The target is a lysozyme from Methylobacter, or possibly one domain of it. The site is an extended surface of loops, strands and helices, and the binder is a 63-residue miniprotein that meets it with two helices and a loop-like tail.

Target sequence: MNKKHRLSQHGINLLKQFEGFSPLIYNCPAGKATIGYGHVLTSGERDLGYVTDAQAEALLRTDCEIAENYINATAAGKGSLNDGYSLNQNQFDALVLLVFNIGISAYRHSTLLRRLQNGDKTGASEQFLIWNKITANGVKQVSRGLVNRRAAERELFLTL

Starting binder: MDPAEETRIARLAVALLEFLPKVDPELFPEVMAILRPYFQERMQRRFRDDDSGRHGRLVSEDD

In silico complex, binder last:
Amino acid sequence: MNKKHRLSQHGINLLKQFEGFSPLIYNCPAGKATIGYGHVLTSGERDLGYVTDAQAEALLRTDCEIAENYINATAAGKGSLNDGYSLNQNQFDALVLLVFNIGISAYRHSTLLRRLQNGDKTGASEQFLIWNKITANGVKQVSRGLVNRRAAERELFLTL
Amino acid sequence: MDPAEETRIARLAVALLEFLPKVDPELFPEVMAILRPYFQERMQRRFRDDDSGRHGRLVSEDD
């Protein structure tokens, strides 16, 4: 029924393009100490002086495990009455990139996931495009960066 | 600044930080103090201009 996947090197490379790299600690807009490719520092990591690209990639792969595990579990049908659904590697990568960005909670409640669970891959692909807004000055507005990211993720999802 | 040049600067910064402990370890914290605000500003600019990253101001609401 379902092959368990992990993010491919192609998926990692695409995610790196969207997240950007800092070898040094910075504060993200949410005020959290961050390093590498969007890695939020844990209390045990406050002694990190800097990261190389290789170290940052290792952190990124570890950070993706939560999304990977969730997507694999839903594909296997865990926690639902359906039999699950199949994914090819490109579809899996695209979902990980999306979930890494929007979070598991948003994904769990999404129409995208419901369409996957109903066997509607085309409809699921269209749902990538809705996650394109930011809040700026208390107002929701479309982000050009998110529009471009969602289109690239959808294109990956549709690649056989 | 163009993304290829930003990548080159980040690579040079890492190379410098790997080099300093070997030749002048007392300069390492001074160079860190200079580079940290640079990358802070660079990443803040990226969030303002692109906002596609994980910790941006994304609205994560249901469809």
């Amino acid at each position: 029924m379902n092959k368990k996947h992990r993010l491919s090197q192609h998926g990692i490379n695409l995610l790196k393009q969207f997240e950007g790299f800092s070898p040094l600690i910075y504060n993200c807009p949410a005020g959290k100490a961050t390093i590498g490719y969007g890695h939020v520092l844990t209390s045990g990591e406050r002694d990190l002086g800097y990261v190389t690209d290789a170290q940052a990639e290792a952190l990124l792969r570890t950070d993706c495990e939560i999304a990977e595990n969730y997507i694999n579990a839903t594909a296997a049908g865990k926690g639902s009455l359906n039999d699950g659904y199949s994914l090819n590697q490109n579809q899996f990568d695209a979902l990980v990139l999306l979930v890494f960005n929007i979070g598991i909670s948003a994904y769990r409640h999404s129409t995208l996931l419901r369409r996957l669970q109903n066997g509607d891959k085309t409809g699921a692909s269209e749902q990538f495009l809705i996650w394109n807004k930011i809040t700026a000055n208390g107002v929701k507005q479309v982000s050009r960066g998110l529009v471009n990211r969602r289109a690239a993720e959808r294109e990956l999802f549709l690649t056989l | 600044m163009d993304p290829a040049e930003e990548t080159r600067i980040a690579r040079l910064a890492v190379a410098l930080l790997e080099f300093l402990p070997k030749v002048d370890p007392e300069l390492f914290p001074e160079v860190m103090a200079i580079l940290r605000p640079y990358f802070q500003e660079r990443m803040q600019r990226r969030f303002r201009d692109d906002d596609s990253g994980r910790h941006g101001r994304l609205v994560s609401e249901d469809d």

All structures and binding effects here are computed, not measured. Every mutation is in the binder, and each variant is built on and compared with the best design so far. Because mutations come in groups, no outcome can be pinned on just one.

## Variant 1

Does Val14Gln+Leu35Ile+Ser52Leu+His55Trp improve the binder's affinity for the target?

No, predicted affinity drops sharply. In the first helix, Gln14 keeps the target's Phe21 but loses valine's packing on Pro23 and Thr52. In the tail, Leu52 gives up backbone hydrogen bonds to the target's Asn101 and Arg149, and Trp55 finds no steady partner. The pose shifts, perhaps to accommodate the added bulk. The starting design stays.

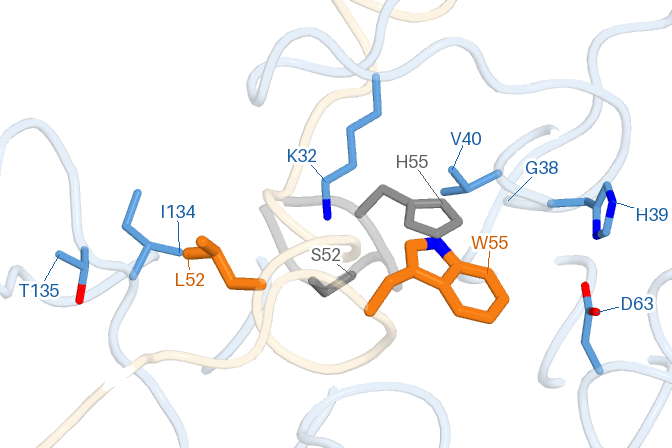
Ser52Leu+His55Trp near the target's Gly38, His39 and Ile134, with the old binder laid onto the new pose, old side chains gray, new ones orange and target residues blue. The close-ups each come from a single predicted structure, whose polar contacts are dashed; some don't hold up in repeat predictions, and the text doesn't count them.

## Variant 2

True or false: Leu17Met+Gln40Glu+Phe47Val weakens binding.

True, it is predicted to become much weaker. Met17 keeps leucine's contacts and adds the target's Pro23, but the second helix loses ground. Glu40 lacks the amide hydrogens that let glutamine bond to the backbone of the target's Asn27, and the smaller Val47 holds the target's Pro29 without reaching Tyr26. The variant is dropped.

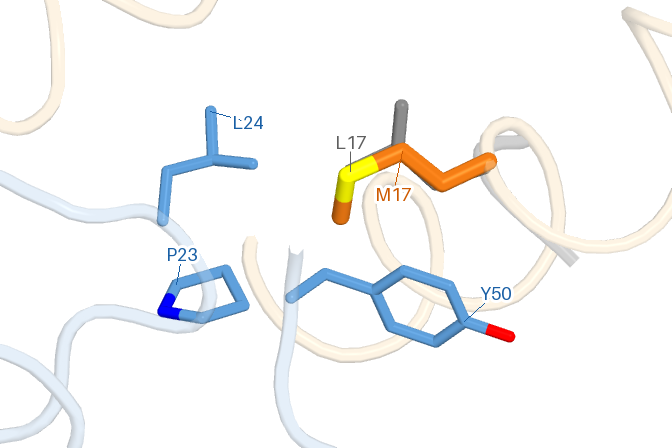
Leu17Met beside the target's Pro23, Leu24 and Tyr50.

## Variant 3

Is binding lower or higher after Arg36Leu+Met43Arg+Asp62Gln+Asp63Tyr?

Much lower, by prediction. Arg43 gains hydrogen bonds to the target's Glu19 backbone and Tyr26 but loses methionine's packing on Ser22. Leu36 and Tyr63 pack on the target's Leu24 and His109, respectively, while the binder's Gln40 loses its bond to the target's Asn27. This mixed exchange does not clearly explain so large a fall. Nothing is kept.

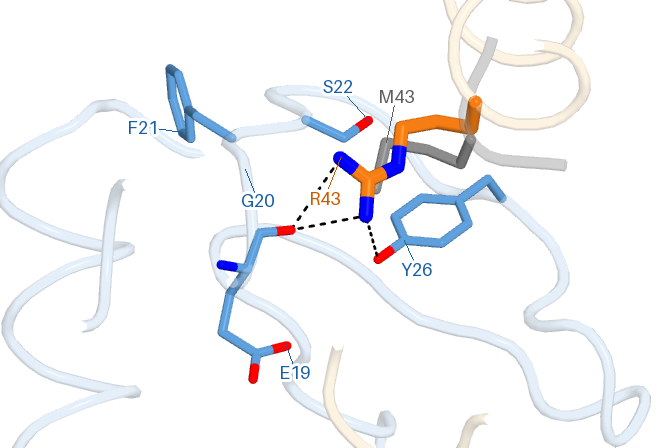
Met43Arg among the target's Glu19, Ser22 and Tyr26.

## Variant 4

Indicate whether Arg46Leu+Asp51Leu+Arg57Trp raises, lowers or preserves binding.

It lowers predicted binding. Arg46, on the second helix, hydrogen bonds to the backbone of the target's Gln17 and rests on Gly20; the shorter, nonpolar leucine does neither. Trp57 moves to the target's Pro29, abandoning packing on Ile134 and a backbone bond with Thr135. The starting design remains the best so far.

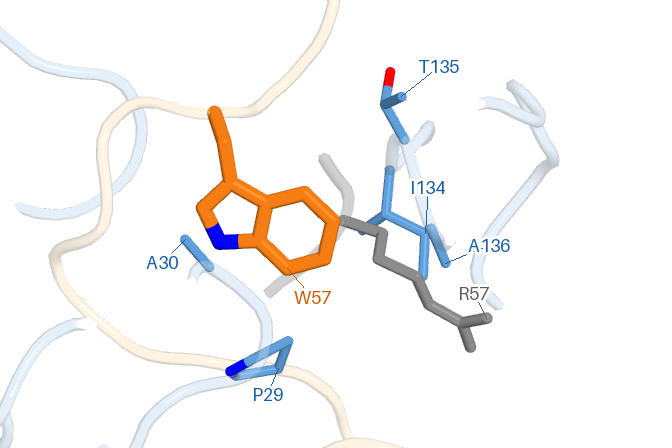
Arg57Trp with the target's Pro29, Ile134 and Thr135, the old binder laid onto the new pose.

## Variant 5

Can you tell whether Met32Arg+Arg36Gln+Glu61Pro improves affinity?

Yes, predicted affinity improves. On the second helix, Arg32 still packs on the target's Leu24, and Gln36 turns a glancing contact into a hydrogen bond with the target's Ile25 backbone. In the tail, Pro61 trades a salt bridge to the target's Lys140 for packing on Ile130 and Trp131, nonpolar surfaces that plausibly suit its ring. The binder's Ser60 also settles on that tryptophan. All three mutations are carried forward.

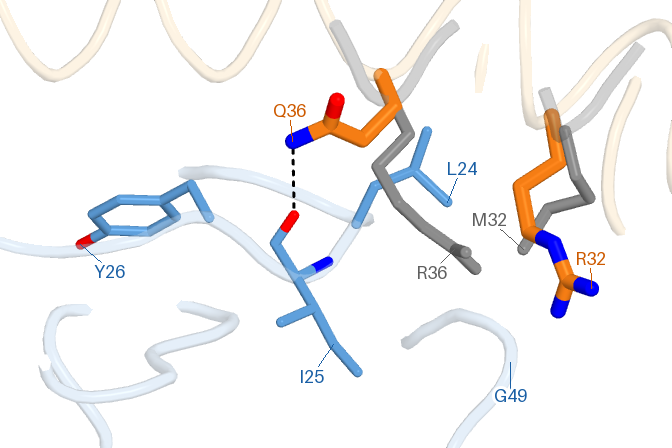
Met32Arg+Arg36Gln beside the target's Leu24, Ile25 and Gly49.

## Variant 6

True or false: Arg32Gln+Met43Lys+Asp51Ser+Val59Thr makes this a weaker binder.

True, it is modelled as far weaker. Yet every new residue adds hydrogen bonds, including Lys43 to the target's Tyr26 and nearby backbone, and Thr59 to the target's Thr135. Polar groups must shed water to enter an interface, so these bonds may not repay the cost of replacing nonpolar methionine and valine. Variant 5 remains the best design so far.

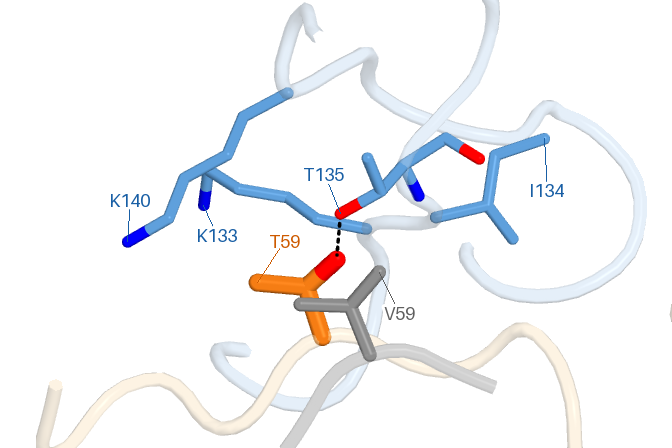
Val59Thr against the target's Lys133, Ile134, Thr135 and Lys140.

## Variant 7

Does Met43Val+Phe47Trp+Pro61Tyr leave binding lower or higher?

Predicted binding is far lower. The short Val43 keeps the target's Tyr26 but loses Gly20 and Ser22. Trp47 retains only Pro29 from the target's Tyr26, Cys28 and Pro29 patch, and Tyr61 merely brushes the target's Trp131. Both larger rings make fewer contacts, suggesting a poor fit. None is retained.

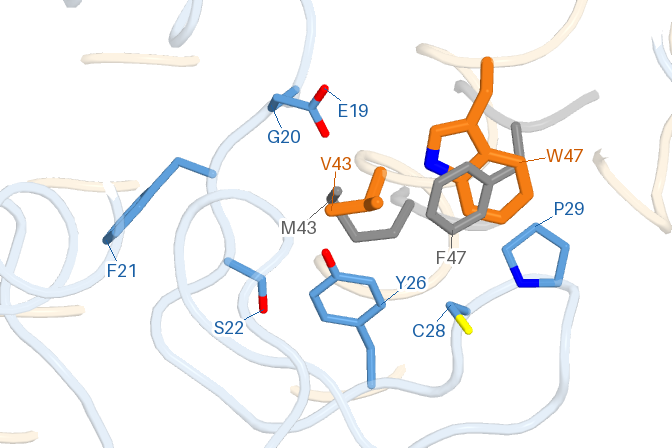
Met43Val+Phe47Trp near the target's Ser22, Tyr26, Cys28 and Pro29.

## Variant 8

Does Glu18Asn+Phe39Met+Asp50Asn+Leu58Lys raise, lower or preserve binding?

It greatly lowers computed binding. Lys58 leaves the target's Ile102 and Trp131, greasy surfaces probably ill suited to a charge. Asn18 loses the target's Tyr50, and the first helix sheds other contacts too. Met39 trades the target's Ser22 for Leu24, and Asn50 gains a hydrogen bond to the target's Ser143, evidently without compensating. The variant is set aside.

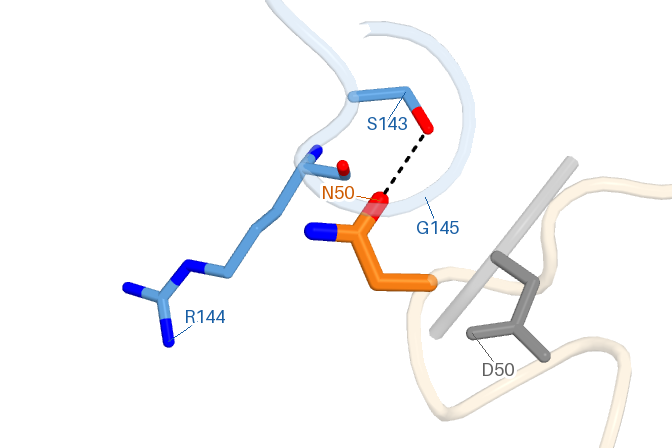
Asp50Asn beside the target's Ser143, Arg144 and Gly145.

## Variant 9

Would Arg57Leu+Leu58Pro+Pro61Glu+Asp62Ala improve affinity?

No, predicted affinity is steady. The tail seems to find an alternative grip. Leu57 moves to the target's Pro29 and Ala30, while Pro58 takes over the backbone bond with the target's Thr135. Ala62 exchanges bonds to the target's Thr111 for one to Ile130. Glu61 now packs on the target's Ile130 and Trp131, so that contact does not require proline. Variant 5 stays.

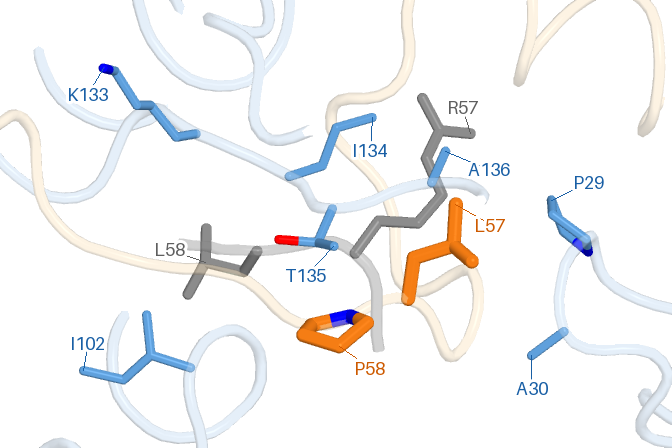
Arg57Leu+Leu58Pro near the target's Pro29, Ala30 and Thr135.

## Variant 10

True or false: Leu17Ile+Phe28Ile+Arg46Met weakens the binder's hold.

True, the predicted loss is large. Ile17 keeps leucine's partners, but Ile28, on the second helix, cannot match phenylalanine's reach to the target's Tyr50. The binder's Glu18 loses that ring too. Met46 packs on the target's Glu19 and Gly20 but cannot supply arginine's bond to Gln17. These mutations are discarded.

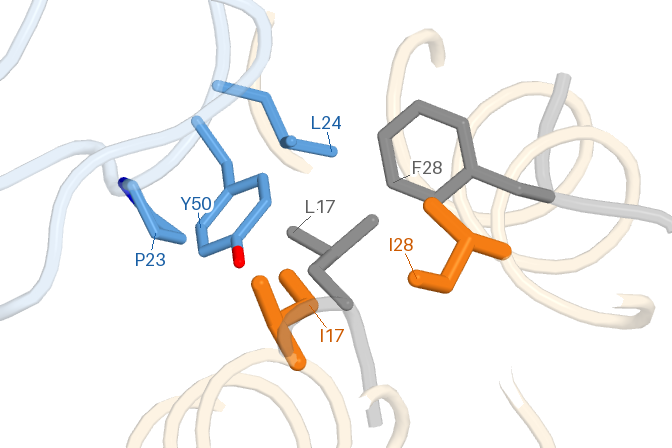
Leu17Ile+Phe28Ile with the target's Pro23, Leu24 and Tyr50.

## Variant 11

Is binding lower or higher with Phe39His+Asp49Asn+Arg54Met+His55Phe?

Far lower in the prediction, which yields no reliable binding arrangement. Only the old contacts offer clues. Phe39 packs on the target's Ser22 and Pro23, and Arg54 forms a salt bridge with the target's Glu19, bonds to the Gly38 backbone and packs on Phe100. Methionine cannot reproduce those charged and polar side-chain interactions, a possible cause. The best design so far is unchanged.

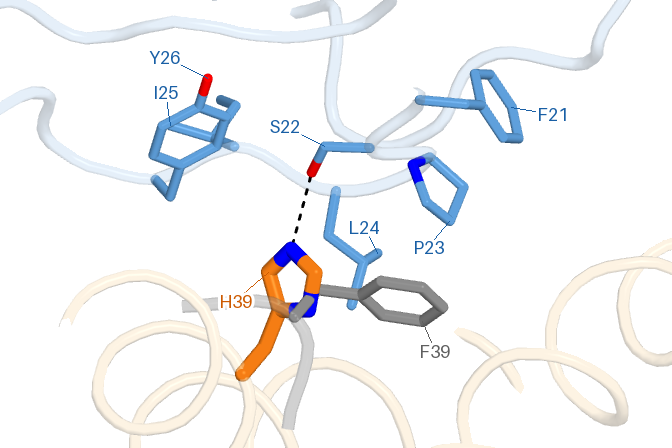
Phe39His with the target's stretch from Phe21 to Tyr26.

## Variant 12

Say whether Leu35Asn+Gln40Glu+Phe47Trp+Gly53Glu raises, lowers or preserves binding.

It lowers predicted binding steeply, and the binder's placement is too uncertain to read new contacts. Leu35 and Gly53 only graze the target beforehand. Gln40Glu and Phe47Trp each cost contacts around the target's Tyr26 and Asn27 in earlier variants, and may do so here. Nothing carries forward.

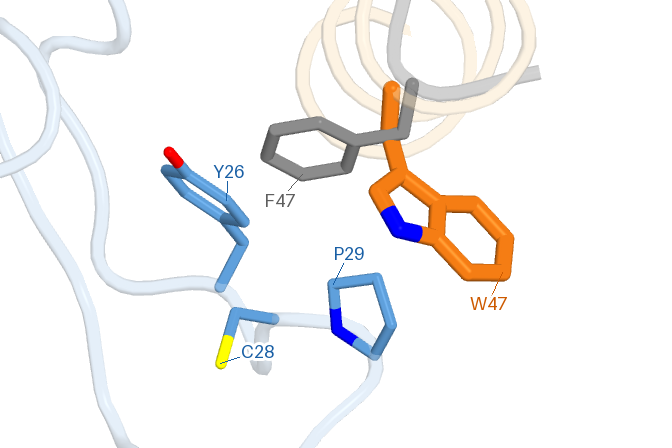
Phe47Trp with the target's Tyr26, Cys28 and Pro29.

## Variant 13

Does Gln40Tyr+Asp50Leu+Val59Gln improve affinity for the target?

No, computed affinity drops. Tyr40 packs on the target's Tyr26 but, like glutamate earlier, loses the bond to Asn27. Leu50 adds the target's Phe18, and Gln59 keeps valine's contacts while bonding to the target's Thr135. Farther along, the binder's Asp62 lets go of the target's Ser110 and Thr111. The lost hydrogen bonds may outweigh the gains. Variant 5 is kept.

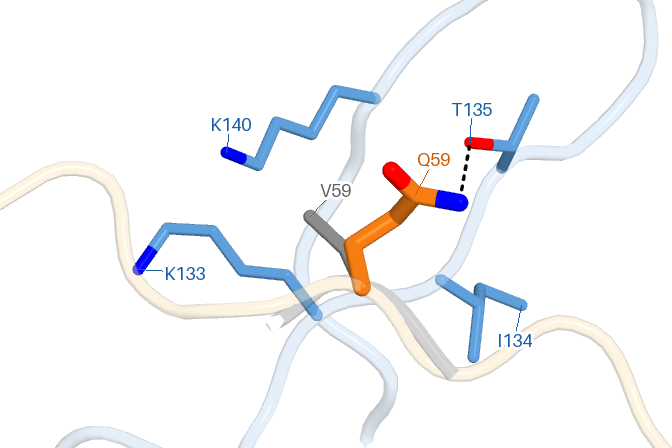
Val59Gln against the target's Lys133, Ile134, Thr135 and Lys140.

## Variant 14

True or false: Phe28Leu+Arg54Met+Pro61Trp makes binding weaker.

True, it is expected to weaken. Leu28 only skims the target's Tyr50. Met54 keeps a backbone bond to the target's Asn101 but loses Glu19, Gly38 and Phe100. Trp61, like tyrosine before it, fails to settle on the target's Trp131. The pose shifts, plausibly because both helix and tail lose footholds. The variant is not kept.

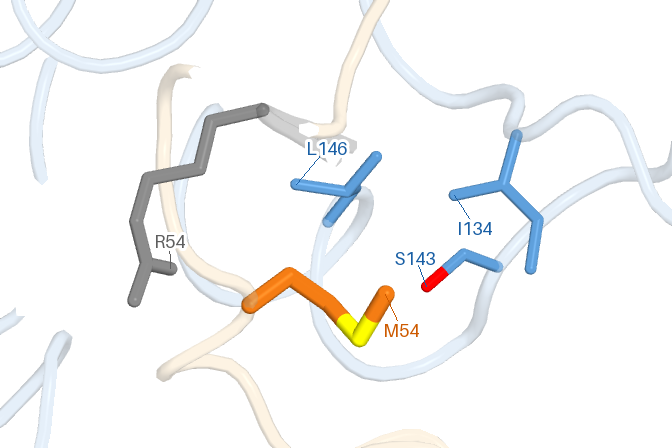
Arg54Met with the target's Ile134, Ser143 and Leu146, the old binder laid onto the new pose.

## Variant 15

Is binding lower or higher after Pro21Glu+Gln44Asn+Ser52Ala+Gly56Ala?

Higher, by prediction. None of the replaced residues holds a steady contact in variant 5, so there is little to lose. Glu21, on the first helix, packs on the target's Tyr50 and hydrogen bonds to it. The compact Ala52 rests on the target's Gly145 and Arg149, its backbone bonding to the arginine. Asn44 and Ala56 contribute little direct contact. This becomes the best design so far.

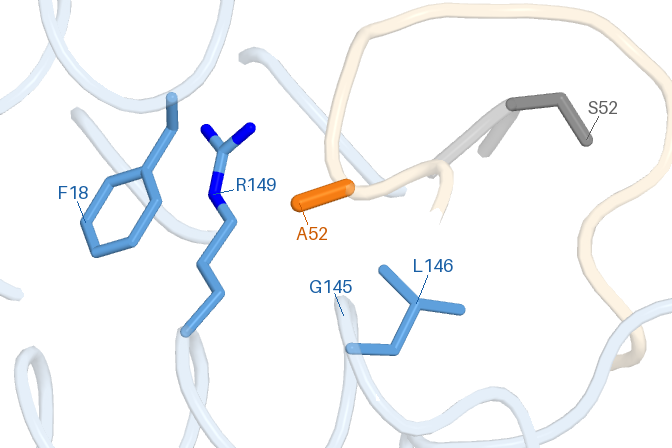
Ser52Ala near the target's Gly145, Leu146 and Arg149, the old binder laid onto the new pose.

## Variant 16

Indicate whether Glu18Ala+Asp51Gly+Ser60Glu raises, lowers or preserves binding.

It preserves predicted binding. Ala18 still packs on the target's Tyr50 and Glu60 on its Trp131, suggesting that neither contact depends on charge. Gly51 loses a backbone bond to the target's Ser143, but the binder's Asp50 picks one up. Variant 15 stays.

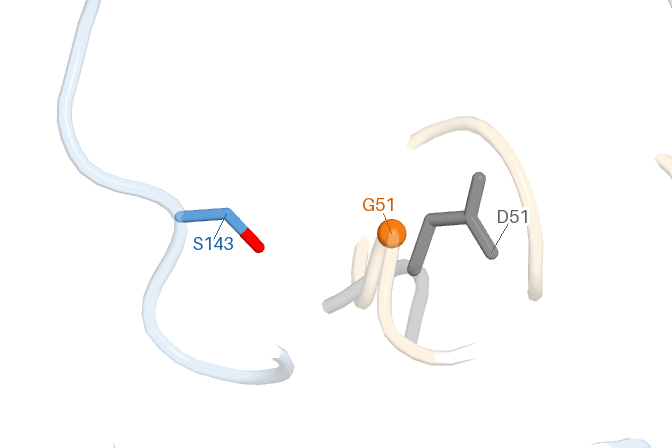
Asp51Gly beside the target's Ser143.

## Variant 17

Can you say whether Phe47Ile+Ala52Gln+Gly53Leu+Leu58Met improves affinity?

No, modelled affinity holds about level. Met58 keeps leucine's nonpolar packing on the target's Ile102 and Leu146, and Gln52 keeps the target's Arg149. Ile47 retains only the target's Pro29, and Leu53 loses a backbone bond to the target's Asn101. The contacts do not show why these losses are tolerated. The mutations are not adopted.

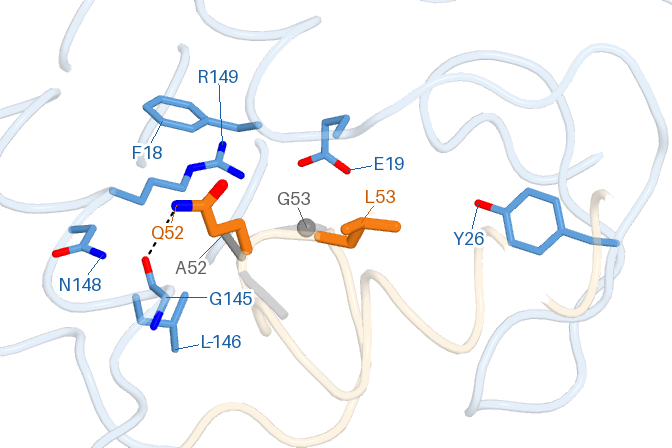
Ala52Gln+Gly53Leu near the target's Glu19, Tyr26, Gly145 and Arg149.

## What the target wants

The best design overall is variant 15, which includes the mutations of variant 5. It is predicted to bind far better than the starting design, with a confidently modelled interface.

Final binder: MDPAEETRIARLAVALLEFLEKVDPELFPEVRAILQPYFQERMNRRFRDDDAGRHARLVSPDD

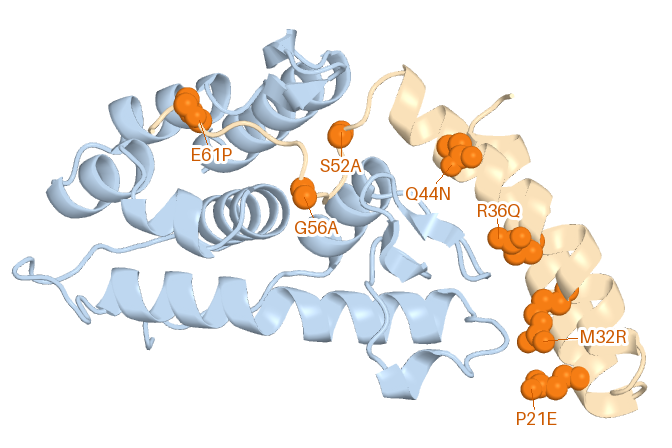
The final complex, with the target pale blue, the binder pale orange and side chains that differ from the start as orange spheres.

On the helices, the predictions favor nonpolar Val14, Leu17 and Phe39 over the target's Pro23 and Leu24 region, with aromatic Phe28 and hydrogen-bonding Glu21 at the target's Tyr50. The binder's Gln36, Gln40 and Arg46 donate hydrogen bonds to exposed target backbone, while its long, uncharged Met43 and its Phe47 cover the target's Tyr26.

In the tail, they favor Ala52 against the target's Arg149, and Arg54 reaching the target's acidic Glu19 and Asp63 region. Leucine or methionine at binder position 58 suits the target's Ile102 and Leu146. The binder's Val59 pairs with the target's Lys133 strand, and its Pro61 rests on the target's Trp131.

With the caution that no mutation is tested alone, the predictions argue against charge at binder positions 43 and 58, tryptophan at 47, large rings at 61, smaller side chains at 28, and replacing Gln40, Arg46 or Arg54. Extra hydrogen bonds are no guarantee of a predicted gain, and the favored variants mostly add contacts where there are few to lose.